# Designing a minibinder against a blue-light sensor

A tyrosine on one of the target's strands is the landmark of this site, sitting among nonpolar side chains beside a helix that carries several acidic ones. The target is a Roseobacteraceae protein from the family of sensors of blue light using FAD, and the binder is a 73-residue helical miniprotein. All structures here are predictions, and every outcome comes from scoring their interfaces, with nothing measured.

Target sequence: MLFQTMYISRSIHPQGHLSDLEIMEIATQTNQGIGITGVLLRDKQRFLQIVEGDKAQIETLLDKIQSDQRHYDVQVLFSRKLTQRNFEDWAMAYAEIEPGVFDQFTELKFSDQLVLEDGLSRIRQHLPATQ

Starting binder: MEEEFLEKLLKMSEEELKKFLERLLKPDEESALSILRNLFGEADDPEEAIEKAIEVFRKMKKNPEEYIEKFLQ

The predicted pose of the binder on its target:
């Protein structure tokens, strides 16, 4: 059963810290092995991550995310069943965004399907290697 | 720990580090390149980004105290 979850959190490190490279390496290796795709956005102090994959694996990943000491204040914004992946081409796409853009995403009412789809479309526009 | 990750990279030869970075870039070149630019400076392509990273690590091996705070805080 394909699931998608979005969360936000605060990093203990500022943007540009070596931990970003470590996070990318771990995510790329692990996510490819268990069929997880997604995106990680950040501003100077915060993360926004979307992950997609099998429900059981997403739930296990969320437990690890919530116990990871490299960030805090983890808030799951939504979890939903999918029929088709939104970020299929990436084990974890990475992009840096301005705080104002980050705030726009955290203020969305994701229970509204039109708002959710618009929000995902706008997130996708911030990804590297998109047209 | 981030300190352990930095020590792992510092123990690599320049050729090993190049291969590590090439492996990181292979699945998603643009995402990895974005991170490398933040850490090691502007680069127009992966080869330049790898060269800059290797140069930073070469300098860091010679004078580790100058660079460790930047990467580990």
């Amino acid at each position: 059963m394909l699931f998608q979850t979005m969360y936000i959190s605060r990093s203990i490190h500022p943007q540009g810290h070596l931990s970003d490279l470590e996070i990318m390496e771990i995510a790329t290796q692990t996510n490819q092995g268990i069929g997880i795709t997604g995106v990680l956005l950040r501003d100077k102090q915060r993360f926004l991550q979307i992950v997609e994959g099998d429900k059981a694996q997403i739930e296990t990943l969320l437990d690890k995310i919530q116990s990871d000491q490299r960030h805090y204040d983890v808030q799951v914004l939504f979890s939903r069943k999918l029929t088709q992946r939104n970020f299929e081409d990436w084990a974890m796409a990475y992009a840096e965004i301005e705080p104002g853009v980050f705030d726009q995403f955290t203020e969305l009412k994701f229970s509204d399907q039109l708002v959710l789809e618009d929000g995902l479309s706008r997130i996708r526009q911030h990804l590297p290697a998109t047209q | 720990m981030e300190e352990e990750f930095l020590e792992k990279l510092l123990k690599m030869s320049e050729e090993e580090l190049k291969k590590f970075l090439e492996r990181l870039l292979k699945p998603d070149e643009e995402s990895a390149l974005s991170i490398l630019r933040n850490l090691f400076g502007e680069a127009d392509d992966p080869e330049e980004a790898i060269e800059k990273a290797i140069e930073v690590f070469r300098k860091m091996k010679k004078n580790p105290e100058e660079y460790i705070e930047k990467f580990l805080q």

Each round is compared with the parent sequence, meaning the best design so far. Residues belong to the binder unless marked as the target's.

## Round 1

Phenylalanine in place of Pro27, asparagine in place of both Asp28 and Glu30, and tyrosine in place of Ser31 give a design that is superior by the score and becomes the parent sequence.

Pro27 touches only target Thr28, whereas phenylalanine also reaches target Met24, Ala27, Gln32, Ala91 and Met92. Tyr31 gives up serine's hydrogen bond to the backbone of target Tyr94, but lies against that residue and target Asp20, Met24, Leu40 and Met92. Asn28 trades a hydrogen bond with target Trp90 for one to the backbone of target Met92, and Asn30 only grazes the surface. Burying two aromatic rings plausibly helps, though no substitution is isolated.

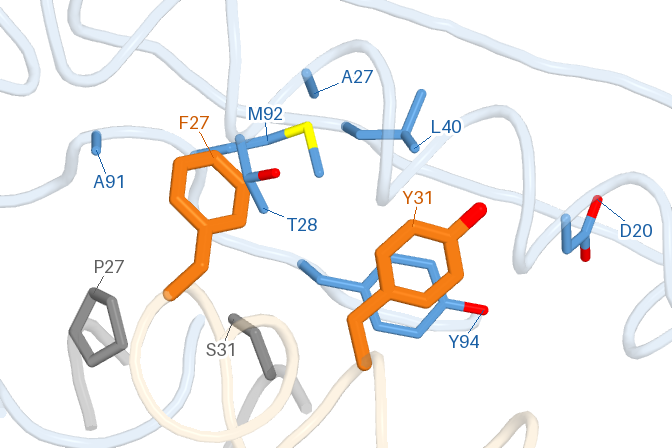
Tyr31 and Phe27 (orange) and the old side chains (gray) are shown with target residues (blue) including Thr28, Met92 and Tyr94. In every panel, a dashed line is a polar contact in that particular model; the discussion ignores those that don't recur across predictions.

## Round 2

With lysine in place of both Phe27 and Tyr31, and aspartate in place of Asn30, the design is far inferior by the score. No reliable complex is predicted. Both rings had covered target Met92 and its largely nonpolar surroundings, where charged lysines would probably be costly to bury.

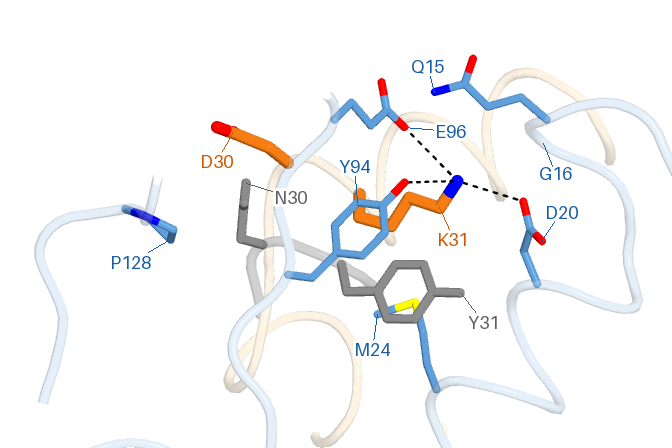
Lys31 and Asp30 are shown with target Asp20, Met24, Tyr94 and Pro128.

## Round 3

This round puts glutamine in place of Phe5, tyrosine in place of Asn38 and methionine in place of Leu72. By the score it is far inferior, and its placement is uncertain. In the parent sequence, Phe5 covers target Leu18, Leu21 and Glu22, Asn38 hydrogen-bonds to the backbone of target Gly16, and Leu72 makes only glancing contact. Losing the ring over two leucines is one likely cause.

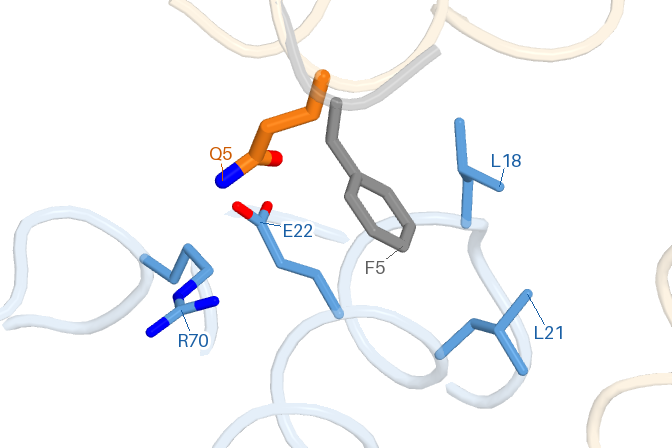
Gln5, with the variant laid onto the earlier design's pose, is shown near target Leu18, Leu21 and Glu22.

## Round 4

Phenylalanine in place of Leu21, isoleucine in place of Ser34, aspartate in place of Glu47 and threonine in place of Val56 prove superior by the score, and all are carried forward.

Phe21 gains a contact with target Leu21. Ile34 exchanges serine's hydrogen bond to target Glu96 for packing against both that residue and target Tyr94. Positions 47 and 56 stay off the interface, so added nonpolar contact is the likelier explanation.

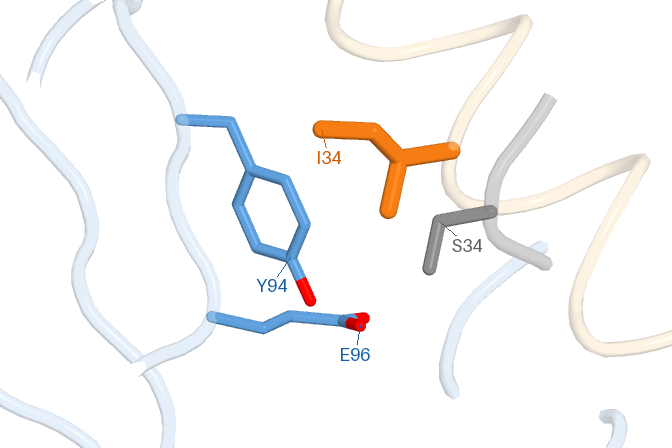
Ile34 is shown with target Tyr94 and Glu96.

## Round 5

Arginine in place of Leu6 and glutamate in place of Leu39 leave the design far inferior by the score, without a dependable binding geometry. Both leucines had rested on target Leu18, and Leu39 also on target His17 and Leu21. Charges presumably suit this greasy patch poorly.

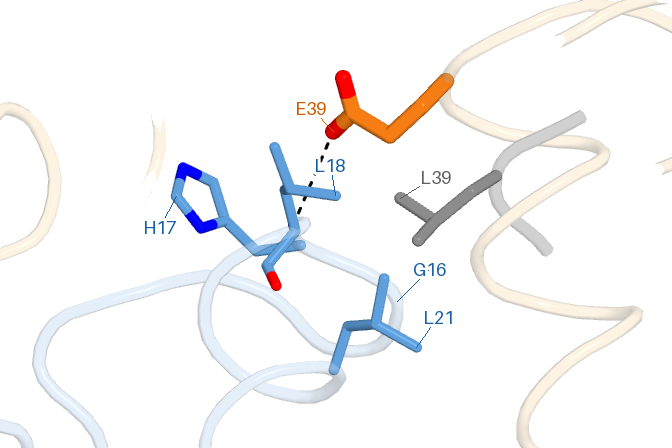
Glu39 is shown with target His17, Leu18 and Leu21.

## Round 6

Methionine in place of Tyr31, with tyrosine in place of Gln73, is about level by the score, so the parent sequence stays. Met31 touches the same target residues as the tyrosine now does: Met24, Met92 and Tyr94. This suggests that nonpolar bulk matters more here than a ring or hydroxyl. Tyr73 loses the backbone hydrogen bond to target His17 and merely brushes it.

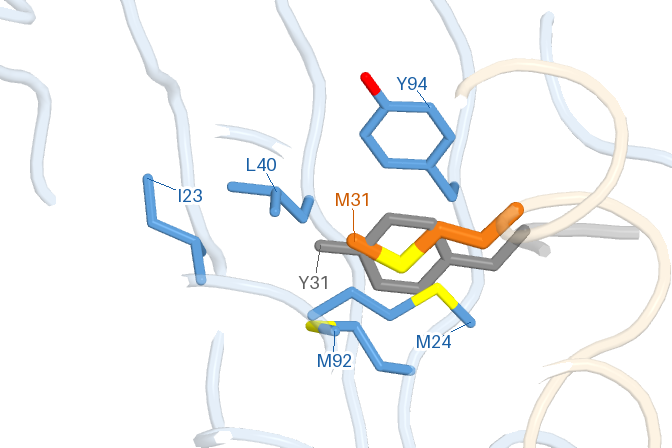
Met31 is shown with target Met24, Met92 and Tyr94.

## Round 7

Here we have glutamine in place of Leu24, asparagine in place of Tyr31 and valine in place of Leu72. The result is far inferior by the score, with no trustworthy pose. Leu24 and Tyr31 had both pressed against target Met24, which polar amides would probably cover less well. Leu72 had contributed a backbone hydrogen bond to target His17.

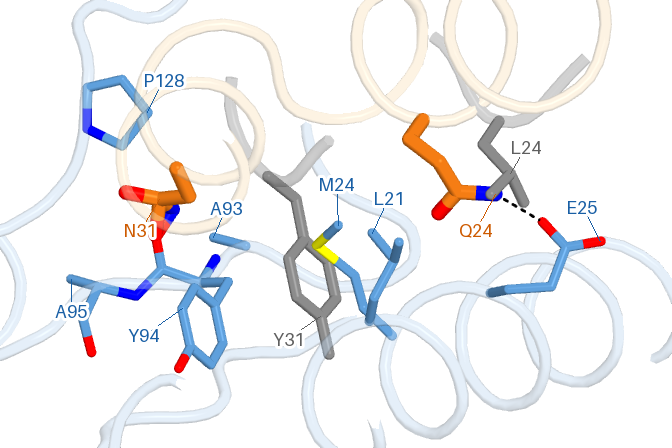
Asn31 and Gln24 are shown with target Met24, Glu25 and Tyr94.

## Round 8

Histidine in place of Phe5, valine in place of Ile34, methionine in place of Leu39 and isoleucine in place of Leu72 come out far inferior by the score. The prediction settles on no convincing complex. Three substitutions are chemically mild, but Phe5 and Leu39 share target Leu18 and Leu21, so altering both may undermine that patch.

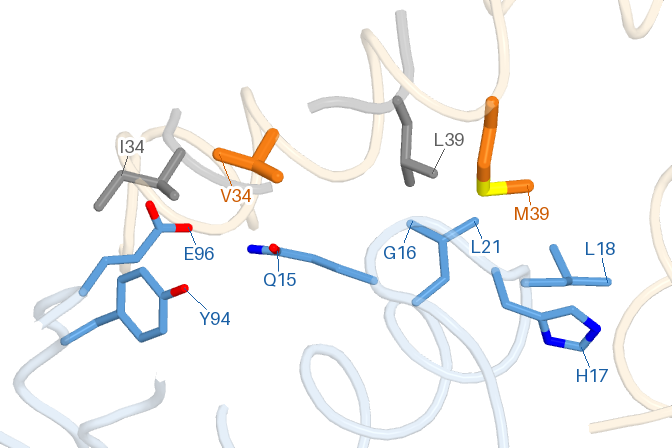
Met39 and Val34 are shown with target Leu18, Leu21, Tyr94 and Glu96.

## Round 9

With glutamine in place of Leu72 and asparagine in place of Gln73, the design is superior by the score and takes over as the parent sequence. Both positions lose their backbone hydrogen bonds to target His17 and make no lasting contact. Elsewhere, Phe27 regains target Ala27 and Met92, while Ile35 loses target Met24. The contacts do not clearly explain the gain, but those tail hydrogen bonds appear dispensable.

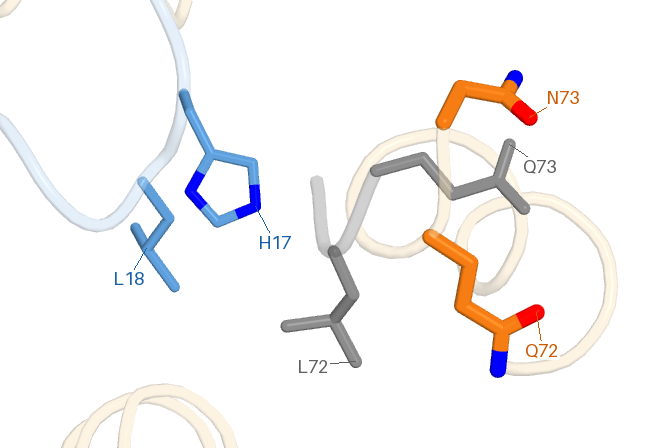
Asn73 and Gln72 are shown with target His17 and Leu18.

## Round 10

The substitutions are lysine in place of Phe5, glutamine in place of Phe20, leucine in place of Ile34 and aspartate in place of Asn38. The variant is far inferior by the score and cannot be placed with confidence. Two rings that covered target Leu21 are gone, and an acid replaces the hydrogen-bond partner of target Glu96. Lost packing and charge repulsion could both contribute.

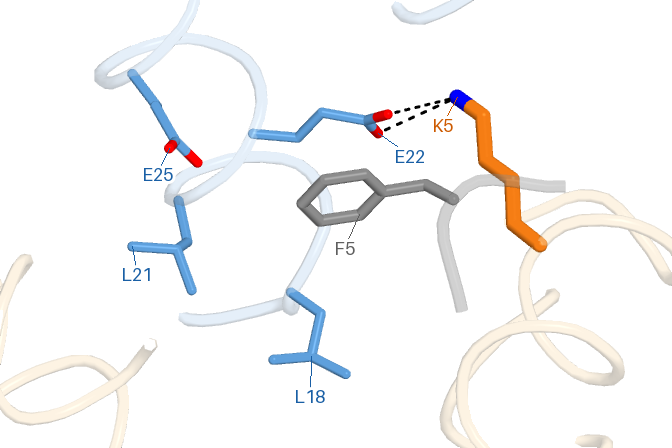
Lys5 is shown with target Leu18, Leu21, Glu22 and Glu25.

## Round 11

Arginine in place of Asn38, alongside glutamate in place of Asp44, is inferior by the score. Arg38 converts the hydrogen bond with target Glu96 into a salt bridge and touches target Gln15 and Gly16, while position 44 stays clear of the target. The contacts do not account for the decline, so a new salt bridge is no guarantee of progress.

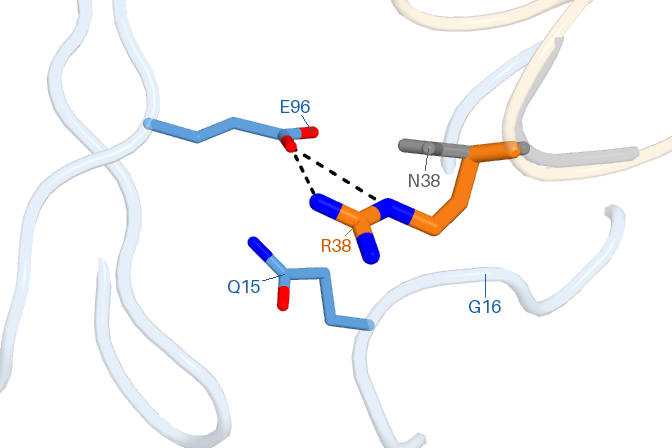
Arg38 is shown with target Gln15, Gly16 and Glu96.

## Round 12

Threonine in place of Glu2, serine in place of Tyr31, methionine in place of Leu36 and leucine in place of Phe71 make a design that is inferior by the score.

Thr2 loses a hydrogen bond to target His13 but forms one with target Glu22, removing a close pairing of like charges. Ser31 bonds to the backbone of target Tyr94 but leaves target Met24 and Met92. Leu71 swaps packing on target Leu18 and a bond to target His17 for a backbone bond with that leucine, and Met36 makes no contact. Lost packing probably outweighs the polar gains.

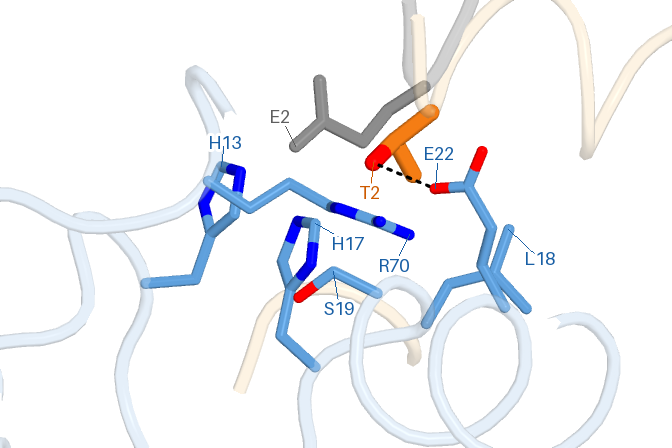
Thr2 is shown with target His13, His17, Leu18, Ser19 and Glu22.

## Round 13

Aspartate in place of Lys8 and leucine in place of Phe27 turn out inferior by the score. Lys8 had only skimmed target Glu25, and Asp8 makes no contact. Leu27 lies along the target helix at Glu25, Thr28 and Gln29, without reaching target Ala91 and Met92. The phenyl ring's ability to span helix and loop may be what is missing.

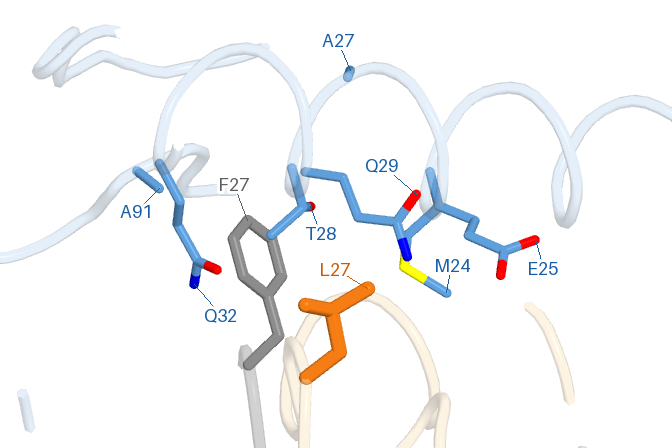
Leu27 is shown with target Glu25, Thr28, Gln29 and Ala91.

## Round 14

With arginine in place of Phe5, methionine in place of Leu6, alanine in place of Phe27 and proline in place of Tyr31, the design is far inferior by the score. No credible pose emerges. Aromatic contacts are removed around both target Leu18 and target Met92, and proline may also distort the binder's third helix.

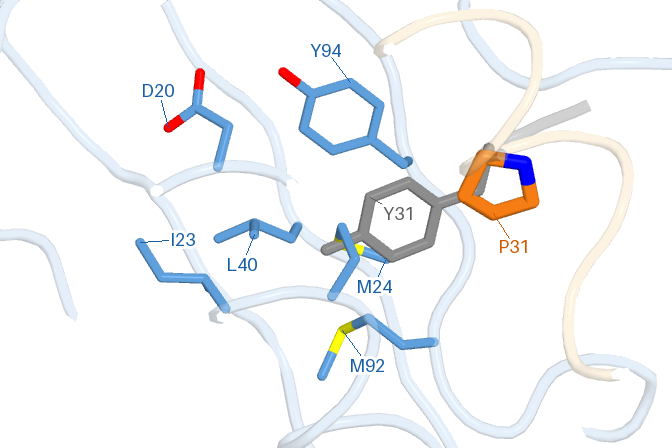
Pro31 is shown with target Met24, Leu40, Met92 and Tyr94.

## Round 15

Aspartate in place of Glu14, with methionine in place of both Leu25 and Leu36, is superior by the score and gives the new parent sequence. None of these positions contacts the target steadily, before or after. Arg23 gains a hydrogen bond to target Thr28, and Leu24 now leans on that residue too. A subtle repositioning of the second helix could be responsible.

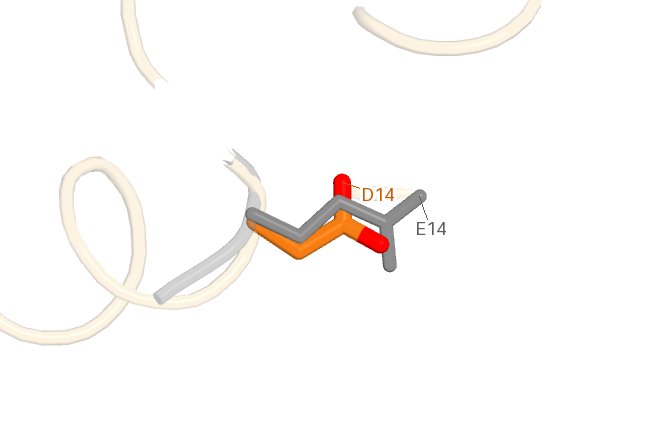
Asp14 is shown, with no target residue close enough to draw.

## Round 16

Valine in place of Phe27 and phenylalanine in place of Leu39 are far inferior by the score, and the predicted docking is unreliable. Valine is probably too short to bridge target Thr28 and Met92, while phenylalanine may crowd target His17, Leu18 and Leu21. Staying hydrophobic is evidently not enough.

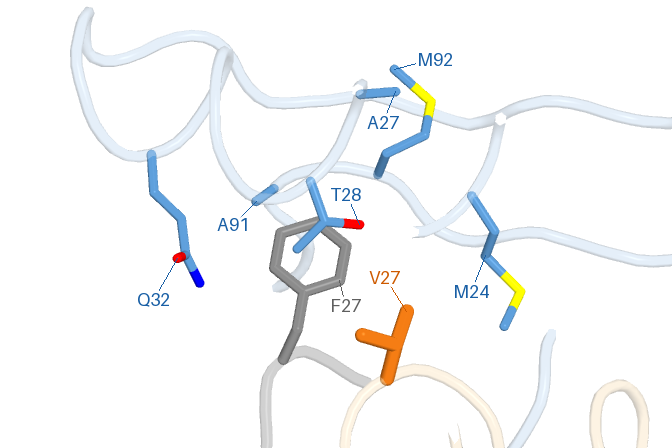
Val27 is shown with target Ala27, Thr28, Ala91 and Met92.

## Round 17

Leucine in place of Phe20, phenylalanine in place of both Leu24 and Glu29, and serine in place of Tyr31 yield a design far inferior by the score. Leu20 loses target Leu21 and Glu25. Phe24 picks those up but leaves target Thr28, and Phe29 scarcely reaches target Gln131. Ser31 again bonds to the backbone of target Tyr94 while abandoning target Met24 and Met92, so the new rings seem not to compensate for those removed.

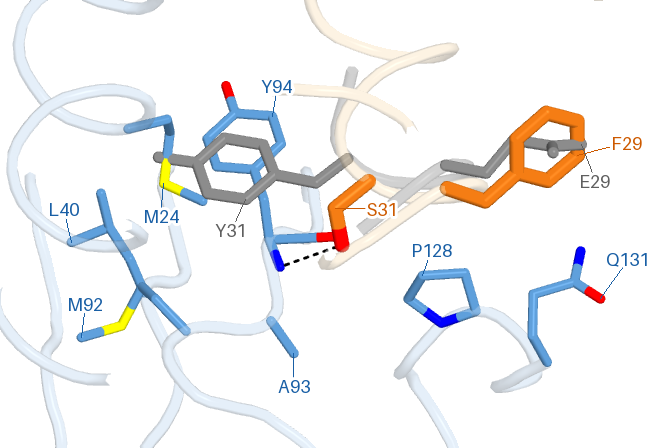
Ser31 and Phe29 are shown with target Met24, Met92, Tyr94 and Gln131.

## What the predictions favor

The best design comes from round 15 and carries the substitutions of rounds 1, 4, 9 and 15. It is far superior to the start by the score, with a confidently predicted interface.

Final binder: MEEEFLEKLLKMSDEELKKFFERLMKFNENYALIIMRNLFGEADDPDEAIEKAIETFRKMKKNPEEYIEKFQN

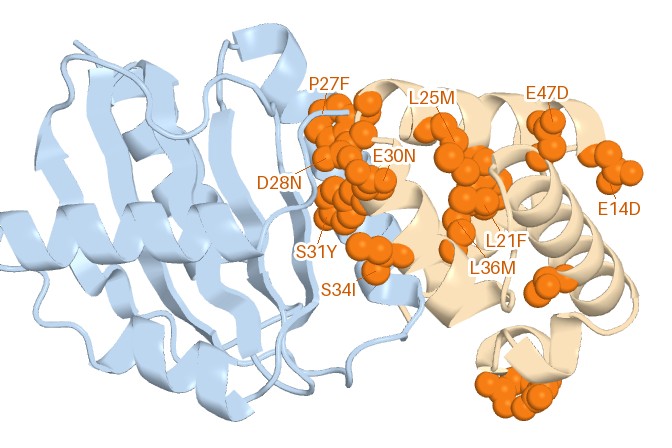
The whole final complex is shown with the target pale blue, the binder pale orange and side chains that differ from the start as orange spheres.

The predictions favor covering two largely nonpolar patches, although grouped substitutions leave individual contributions uncertain. Around target Leu18 and Leu21, they favor phenylalanine at binder positions 5, 20 and 21, leucine at 6 and 39, and isoleucine at 35. Around target Met24, Met92 and Tyr94, they favor leucine at 24, phenylalanine at 27, tyrosine or methionine at 31, and isoleucine at 34.

Polar contacts border these patches: Arg23 with target Glu25 and Thr28, Asn28 with the backbone of target Met92, and Asn38 with target Glu96. The two tail residues can be polar and free of the target.

The predictions argue against putting charges on either patch, shrinking Phe27, placing a small or strongly polar residue at 31, and trading broad packing for a hydrogen bond. Every variant that replaces Phe5 or Leu39 loses a reliable pose, so those two are best left alone.